Nanobody design against a DUF3562 protein

The target is a DUF3562 domain-containing protein from Micrococcales, possibly just one domain of it. The site is a helical surface with an adjoining loop.

Target sequence: MSLEEELKAVAKVVDRLAERFPHIPRASIERAVLDEHTALDGSPIRDFVPVLVERGARGRLRGHAASGDA

Starting nanobody (VHH): QVQLVESGGGLVQAGGSLRLSCAASGSIFNVIAMGWYRQAPGKQRELVAAIFRGGRTDYADSVKGRFTISRDNAKNTVYLQMNSLKPGDTAVYYCNLVPFADGGFNGYWGQGTQVTVSS

A model of the two together, with the target as the first chain:
Amino acid sequence: MSLEEELKAVAKVVDRLAERFPHIPRASIERAVLDEHTALDGSPIRDFVPVLVERGARGRLRGHAASGDA
Amino acid sequence: QVQLVESGGGLVQAGGSLRLSCAASGSIFNVIAMGWYRQAPGKQRELVAAIFRGGRTDYADSVKGRFTISRDNAKNTVYLQMNSLKPGDTAVYYCNLVPFADGGFNGYWGQGTQVTVSS
């Protein structure tokens, strides 16, 4: 996976999560994605990074949504 | 507002070196990476080097081993050291924040800095 391909895939994760959690501000979704991506900087295998980022960010956002009243 | 100013370009013979600077005037927070892009006439702008929030660096294959991106957090400045330059590296070089798709925070393209590599 090339540098640009990884970055584009991570950006698409934000778009997908925004659709799934329409009540969560996009900035919060971006923060969750950014934190998960940063946690994977040490990974030598990059091909699974977008999948792992999406899974981790989704888990964080489910916790966030479960605590909200909206 | 964030302003990004590129500098350090010039005319250099093939095999030579240049160091580009990208000075930011303003807060650069919550970005996935800061990157150097280049655009030659008639070509699409391409990302050639990035430095991620955590410090990891990565490069386009065409520049690996020749270019080094680095960051000075105290000066809020990103550098691109370009060694073993080739005529094919001739382009306008831009620094920018590497955006999330909508994060919408990047309509900033500076004037860029011209790098011309003579054979």

Numbering is sequential along each chain, rather than by an antibody scheme. The site includes the target's helical stretches Leu3 to Val14 and Arg26 to Thr38, and its loop from Asp41 to Arg46. All edits are to the binder. Structures and outcomes here are computed, with no assay behind either.

Round 1. N30K in CDR1 and R56Q in CDR2 add one positive charge and remove another. The starting design cannot be placed reliably on the target, so neither old residue has known contacts. The variant is predicted to bind worse. Its placement is also uncertain, leaving the loss unexplained.

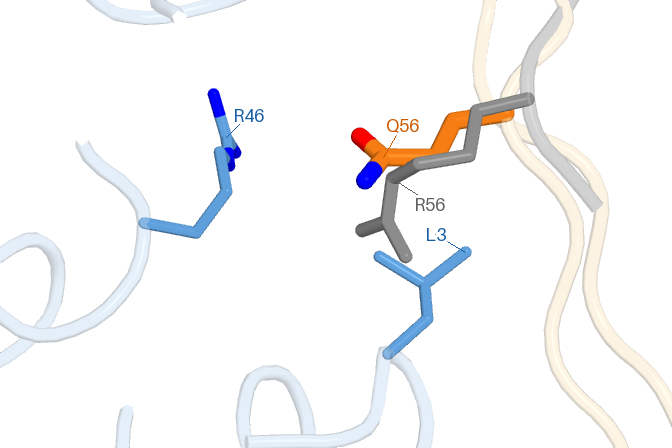
R56Q near target Leu3 and Arg46, with the old binder laid onto the new pose, the old side chain gray, the new one orange and target residues blue. The close-ups each come from a single predicted structure, whose polar contacts are dashed; the discussion ignores those that don't recur across predictions.

Round 2. N30W, G54L, D58P and A101P alter all three CDRs, at positions with no established partners. Per the model, they probably lower affinity. No dependable pose emerges, though the added bulk or the rigid prolines could distort the loops.

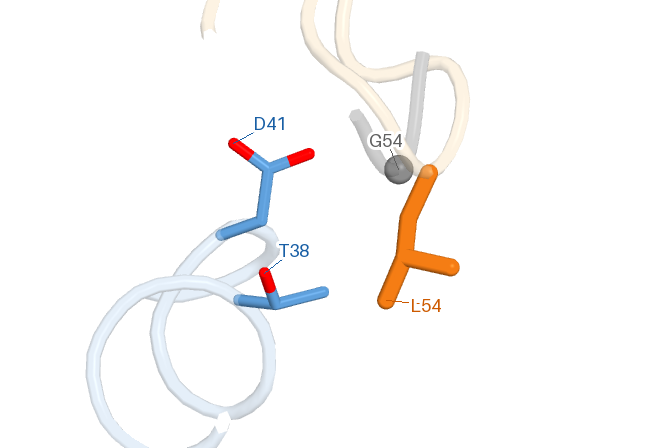
G54L with target Thr38 and Asp41.

Round 3. F105M replaces a CDR3 aromatic ring, its contacts unknown, with a flexible hydrophobic chain. One would expect the variant to bind about as tightly as the running best. The pose stays unresolved, and the edit is not kept.

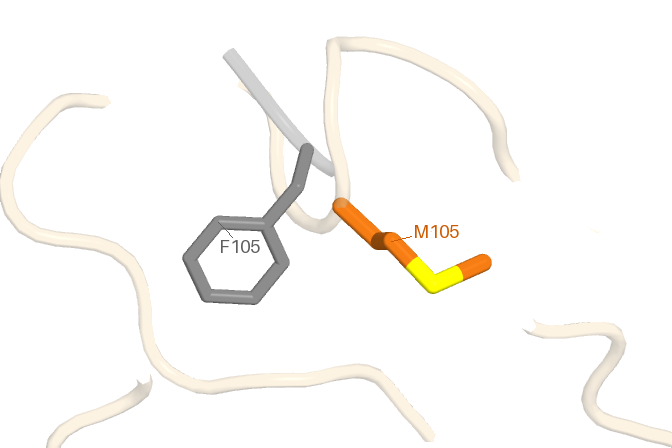
F105M, with no target residue close enough to draw.

Round 4. A33N puts a polar amide in place of a CDR1 methyl group that has no assigned partner. The variant is predicted to bind worse. There is no trustworthy interface to explain why.

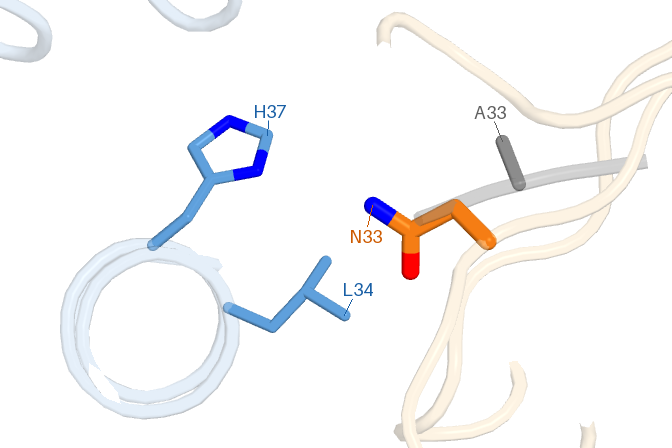
A33N with target Leu34 and His37.

Round 5. V31I enlarges a CDR1 side chain and D102G removes a CDR3 acid, neither with known contacts. Per the model, the pair probably leaves affinity about unchanged. Placement remains uncertain, and neither edit is kept.

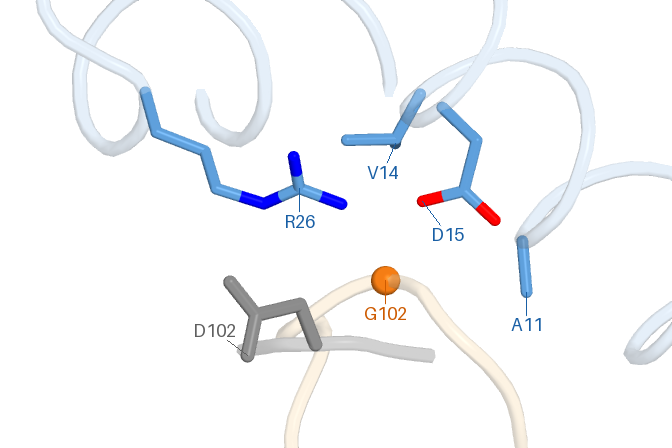
D102G with target Ala11, Val14, Asp15 and Arg26.

Round 6. N30Q lengthens a CDR1 amide and Y59K swaps a CDR2 ring for a positive charge, again without known partners. The variant is expected to bind about as tightly as the running best. It has no settled pose either and is set aside.

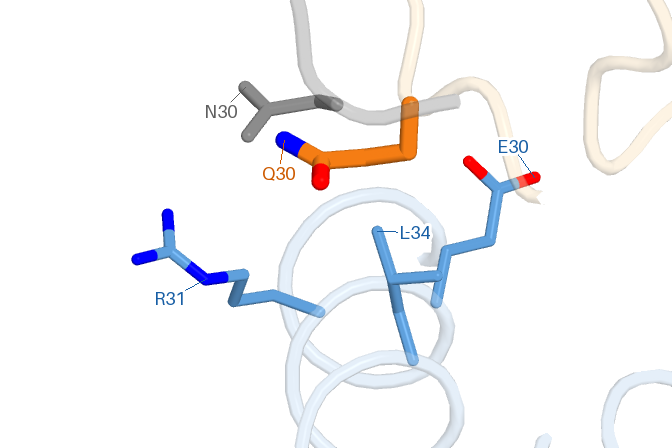
N30Q with target Glu30, Arg31 and Leu34.

Round 7. G54D adds an acid to CDR2 and Y59F removes a hydroxyl, at positions whose contacts are undetermined. Predicted binding is worse. With the pose still unclear, the cause is too, and the starting design remains the running best.

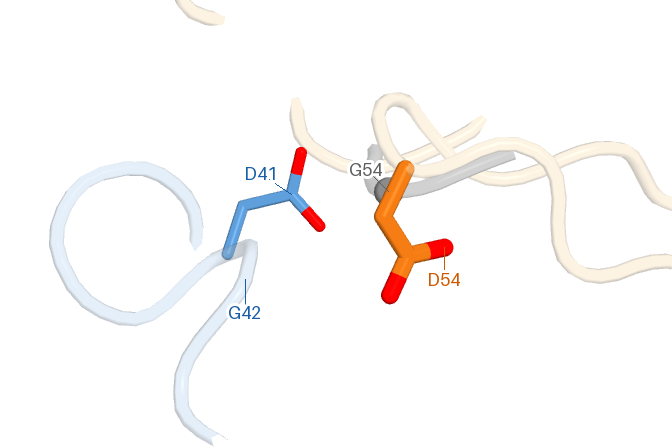
G54D near target Asp41 and Gly42, with the old binder laid onto the new pose.

Round 8. A33T, D58E, D102G and F105M span the three CDRs, where the old residues have no assigned contacts. Per the model, they probably boost affinity, and the variant becomes the running best. A credible pose appears: binder Thr33 and Met105 rest against target Leu7, binder Gly102 grazes target Glu30, and binder Glu58 has no steady partner. Covering the leucine may help, as may losing an acid near the glutamate. F105M alone and D102G with V31I were neutral, so no single edit earns the credit.

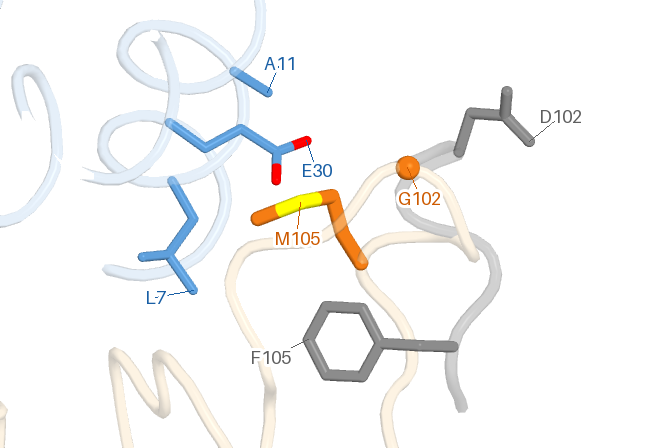
F105M and D102G near target Leu7, Ala11 and Glu30, with the old binder laid onto the new pose.

Round 9. The edits are N30T, A50E, G54L and F100L. Binder Asn30 lies against target Leu34, Ala50 brushes target Leu3, and the Gly54 backbone hydrogen-bonds to target Asp41. Binder Phe100 nestles among target Val10, Val14, Glu30, Val33 and Leu34. One would expect much weaker binding than the running best. The pose is no longer reliable. Losing the ring, crowding the glycine position or putting a charge beside a leucine could each contribute.

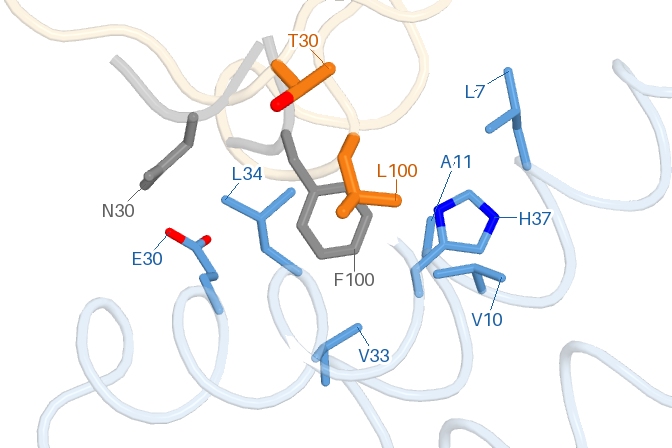
F100L and N30T with target Leu7, Val10, Glu30, Val33 and Leu34.

Round 10. G54N and F100Y alter the same CDR2 backbone contact with target Asp41 and the same CDR3 ring in its mostly hydrophobic patch. The variant is predicted to bind far worse. It cannot be placed with confidence. The patch may not accommodate a hydroxyl, or CDR2 may need glycine's backbone freedom.

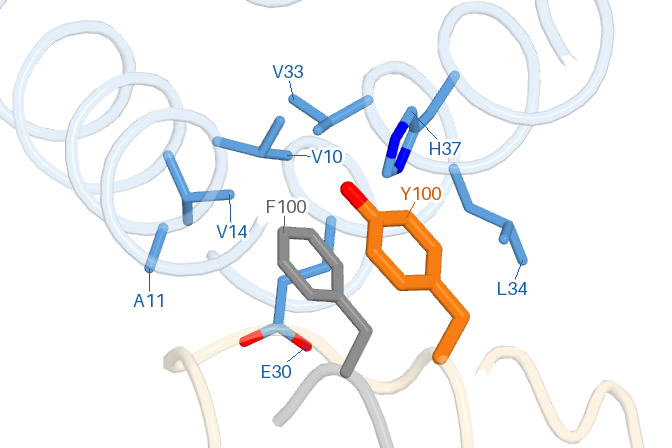
F100Y with target Val10, Val14, Val33 and Leu34.

Round 11. N106Q and G107S change CDR3 residues that make no steady target contact. Per the model, they probably boost affinity greatly, and both join the running best. Neither new residue has a steady partner, but binder Asn30 gains a hydrogen bond to target Arg31, and binder Phe52 settles against target Glu6 and Asp41. The effect seems indirect, perhaps through the shape of CDR3.

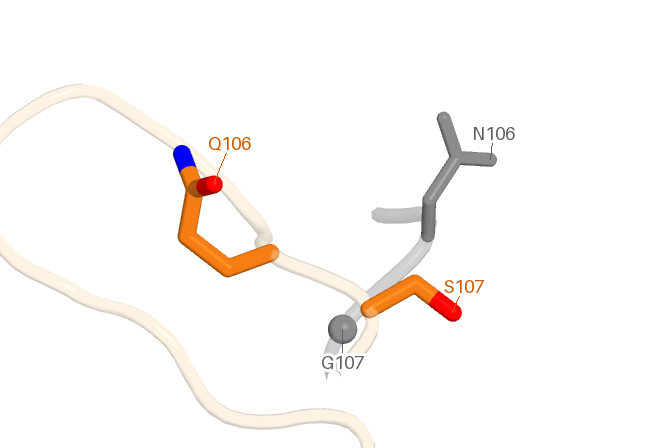
N106Q and G107S, with the old binder laid onto the new pose and no target residue close enough to draw.

Round 12. The edits are I32A, R56N, G104E and M105F. Binder Ile32 sits against target Leu7, Leu34 and His37. Binder Arg56 lies along target Asp41 and the like-charged Arg46, hydrogen-bonding to the target's Ser43 backbone. The binder's Gly104 backbone bonds to target Glu30, and binder Met105 covers target Leu7, Val10 and Ala11. The variant is expected to bind much more weakly. No clear pose survives. Lost packing and a new acid beside target Glu30 are plausible causes that cannot be separated.

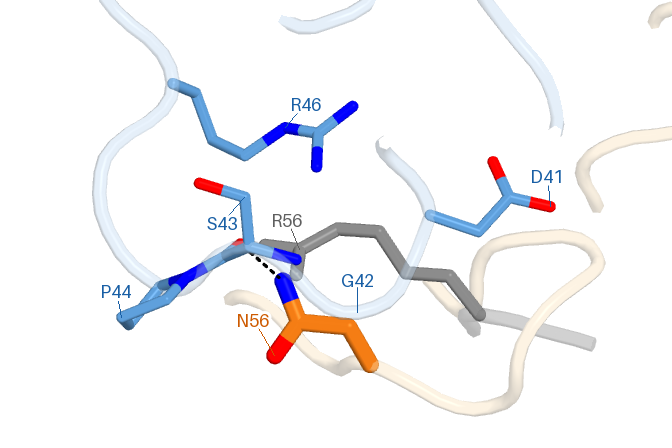
R56N with target Asp41, Ser43 and Arg46.

Round 13. I32S and F100L shrink two hydrophobic binder residues: Ile32, on target Leu7, Leu34 and His37, and Phe100, on target Val14, Glu30, Val33 and Leu34. Predicted binding is far worse. The pose becomes uncertain, possibly because too little nonpolar surface remains to cover the helices.

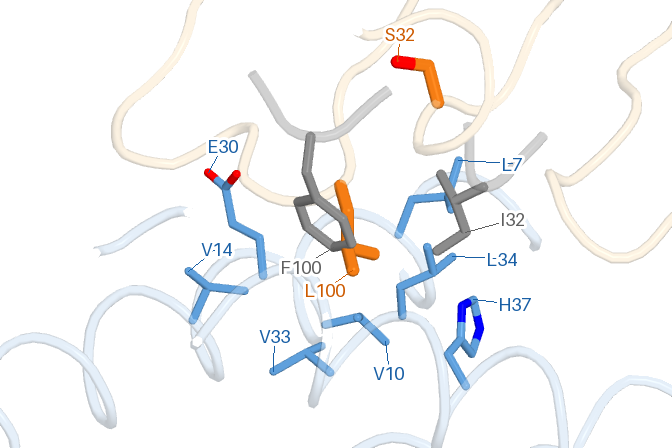
F100L and I32S with target Leu7, Val14, Val33, Leu34 and His37.

Round 14. V31I accompanies the reversions E58D, G102D and Q106N. Binder Val31 and Glu58 just reach target Leu34 and Arg46 respectively, the Gly102 backbone bonds to target Glu30, and Gln106 has no steady partner. Per the model, affinity probably falls sharply. Binder Asp102 keeps the backbone bond, Asp58 grazes target Leu3, and Ile31 and Asn106 make no lasting contact. Binder Tyr37, Leu47 and Arg56 lose their links to target Glu4, Leu3 and Ser43, respectively. Repulsion between binder Asp102 and target Glu30 is one possible cause.

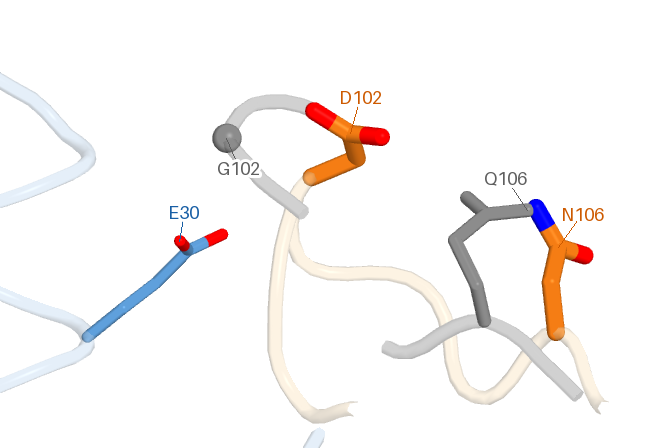
G102D and Q106N with target Glu30.

Round 15. A101G removes the methyl from a CDR3 residue that only skims target Glu30. One would expect much weaker binding than the running best. The glycine still skims that glutamate. Binder Arg56 gains a salt bridge to target Glu6 but loses its bond to target Ser43, while binder Phe100 gains target Ala11. Binder Leu47 and Phe52 part from target Leu3 and Glu6. A looser CDR3 may let the whole interface shift.

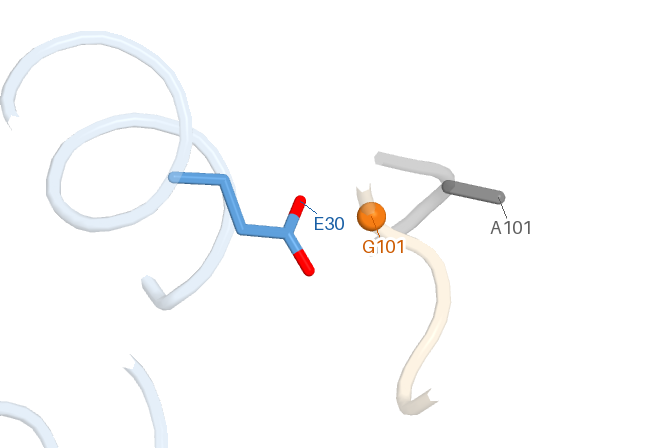
A101G with target Glu30.

Round 16. P99A replaces a CDR3 proline with no steady target contact. The variant is predicted to bind better and becomes the running best. The alanine has no steady partner either. Binder Arg53 now leans on target Thr38, while binder Ile32 eases away from target Leu7, Leu34 and His37. Releasing proline's backbone constraint may let the loops seat differently.

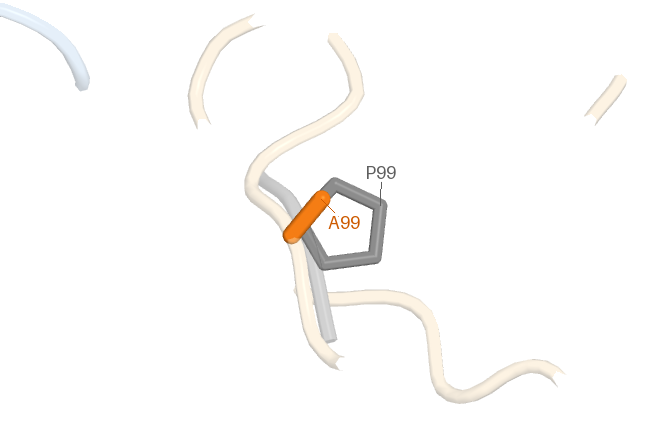
P99A, with no target residue close enough to draw.

Round 17. The edits are I32T and R53N. Binder Ile32 lightly touches target Leu7, Leu34 and His37, and binder Arg53 lies across target Leu34 and Thr38, near the like-charged Arg31. Per the model, affinity probably drops steeply. Binder Thr32 meets target Leu34, binder Asn53 hydrogen-bonds to target Thr38, and binder Glu58 is no longer close to target Glu6. These apparent benefits do not explain the loss, though the shorter side chains may cover the helix less well.

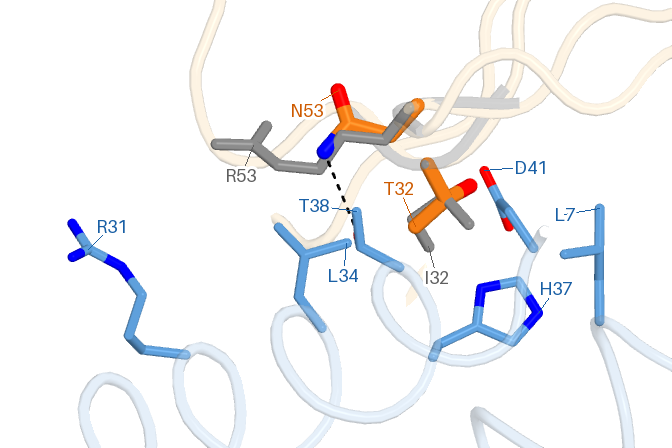
R53N and I32T with target Leu7, Arg31, Leu34, His37 and Thr38.

Round 18. F100K puts a charged chain in place of the CDR3 ring seated among target Val14, Glu30, Val33 and Leu34. The variant is expected to bind far more weakly. No reliable pose remains. Although lysine could in principle pair with target Glu30, this patch seems to prefer a nonpolar ring.

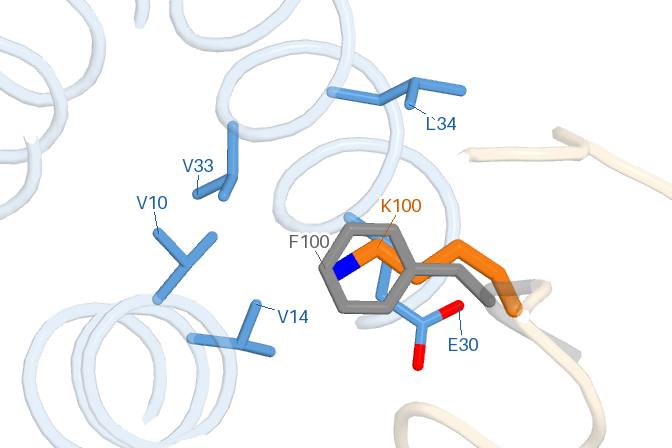
F100K with target Val10, Val14, Glu30, Val33 and Leu34.

The overall best is the round 16 design, carrying A33T, D58E, P99A, D102G, F105M, N106Q and G107S. It has a confidently modelled interface and is predicted to bind far better than the start.

Final sequence: QVQLVESGGGLVQAGGSLRLSCAASGSIFNVITMGWYRQAPGKQRELVAAIFRGGRTEYADSVKGRFTISRDNAKNTVYLQMNSLKPGDTAVYYCNLVAFAGGGMQSYWGQGTQVTVSS

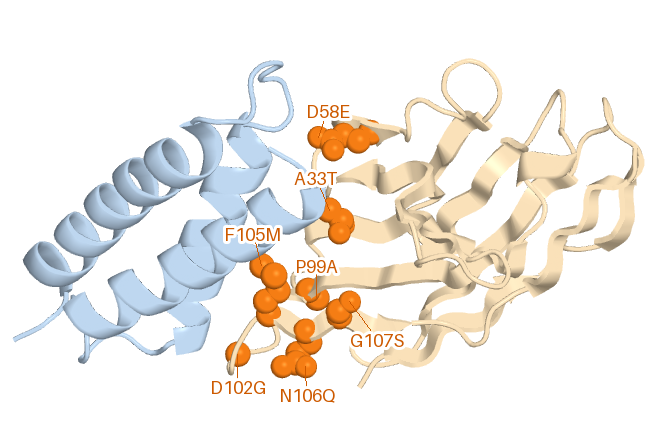
The whole final complex, with the target pale blue, the binder pale orange and side chains that differ from the start as orange spheres.

The predictions favor hydrophobic cover for the target's helices: binder Phe100 among target Val14, Val33 and Leu34, Met105 across target Leu7, Val10 and Ala11, and Val98 on target Leu7. The binder's framework contributes too, with Leu47 against target Leu3 and Tyr37 hydrogen-bonded to target Glu4.

The target's acids are met largely by glycine backbones, binder Gly54 and Gly55 at target Asp41, and binder Gly102 and Gly104 at target Glu30. Large CDR2 side chains fill out the interface, with Phe52 on target Leu3, His37 and Asp41, Arg53 on target Leu34 and Thr38, and Arg56 along the target's loop. Both arginines are tolerated near like charges. In CDR3, the predictions also favor Ala99, Ala101 and the Gln106 and Ser107 pair, probably for loop shape.

The clearest edits to avoid are F100K and A101G, each predicted to be very costly alone. The predictions also disfavor other replacements of binder Phe100 or Gly54, shrinking Ile32, shortening either CDR2 arginine, and adding acids near target Glu30 once the pose is established, though that evidence comes only from combined edits.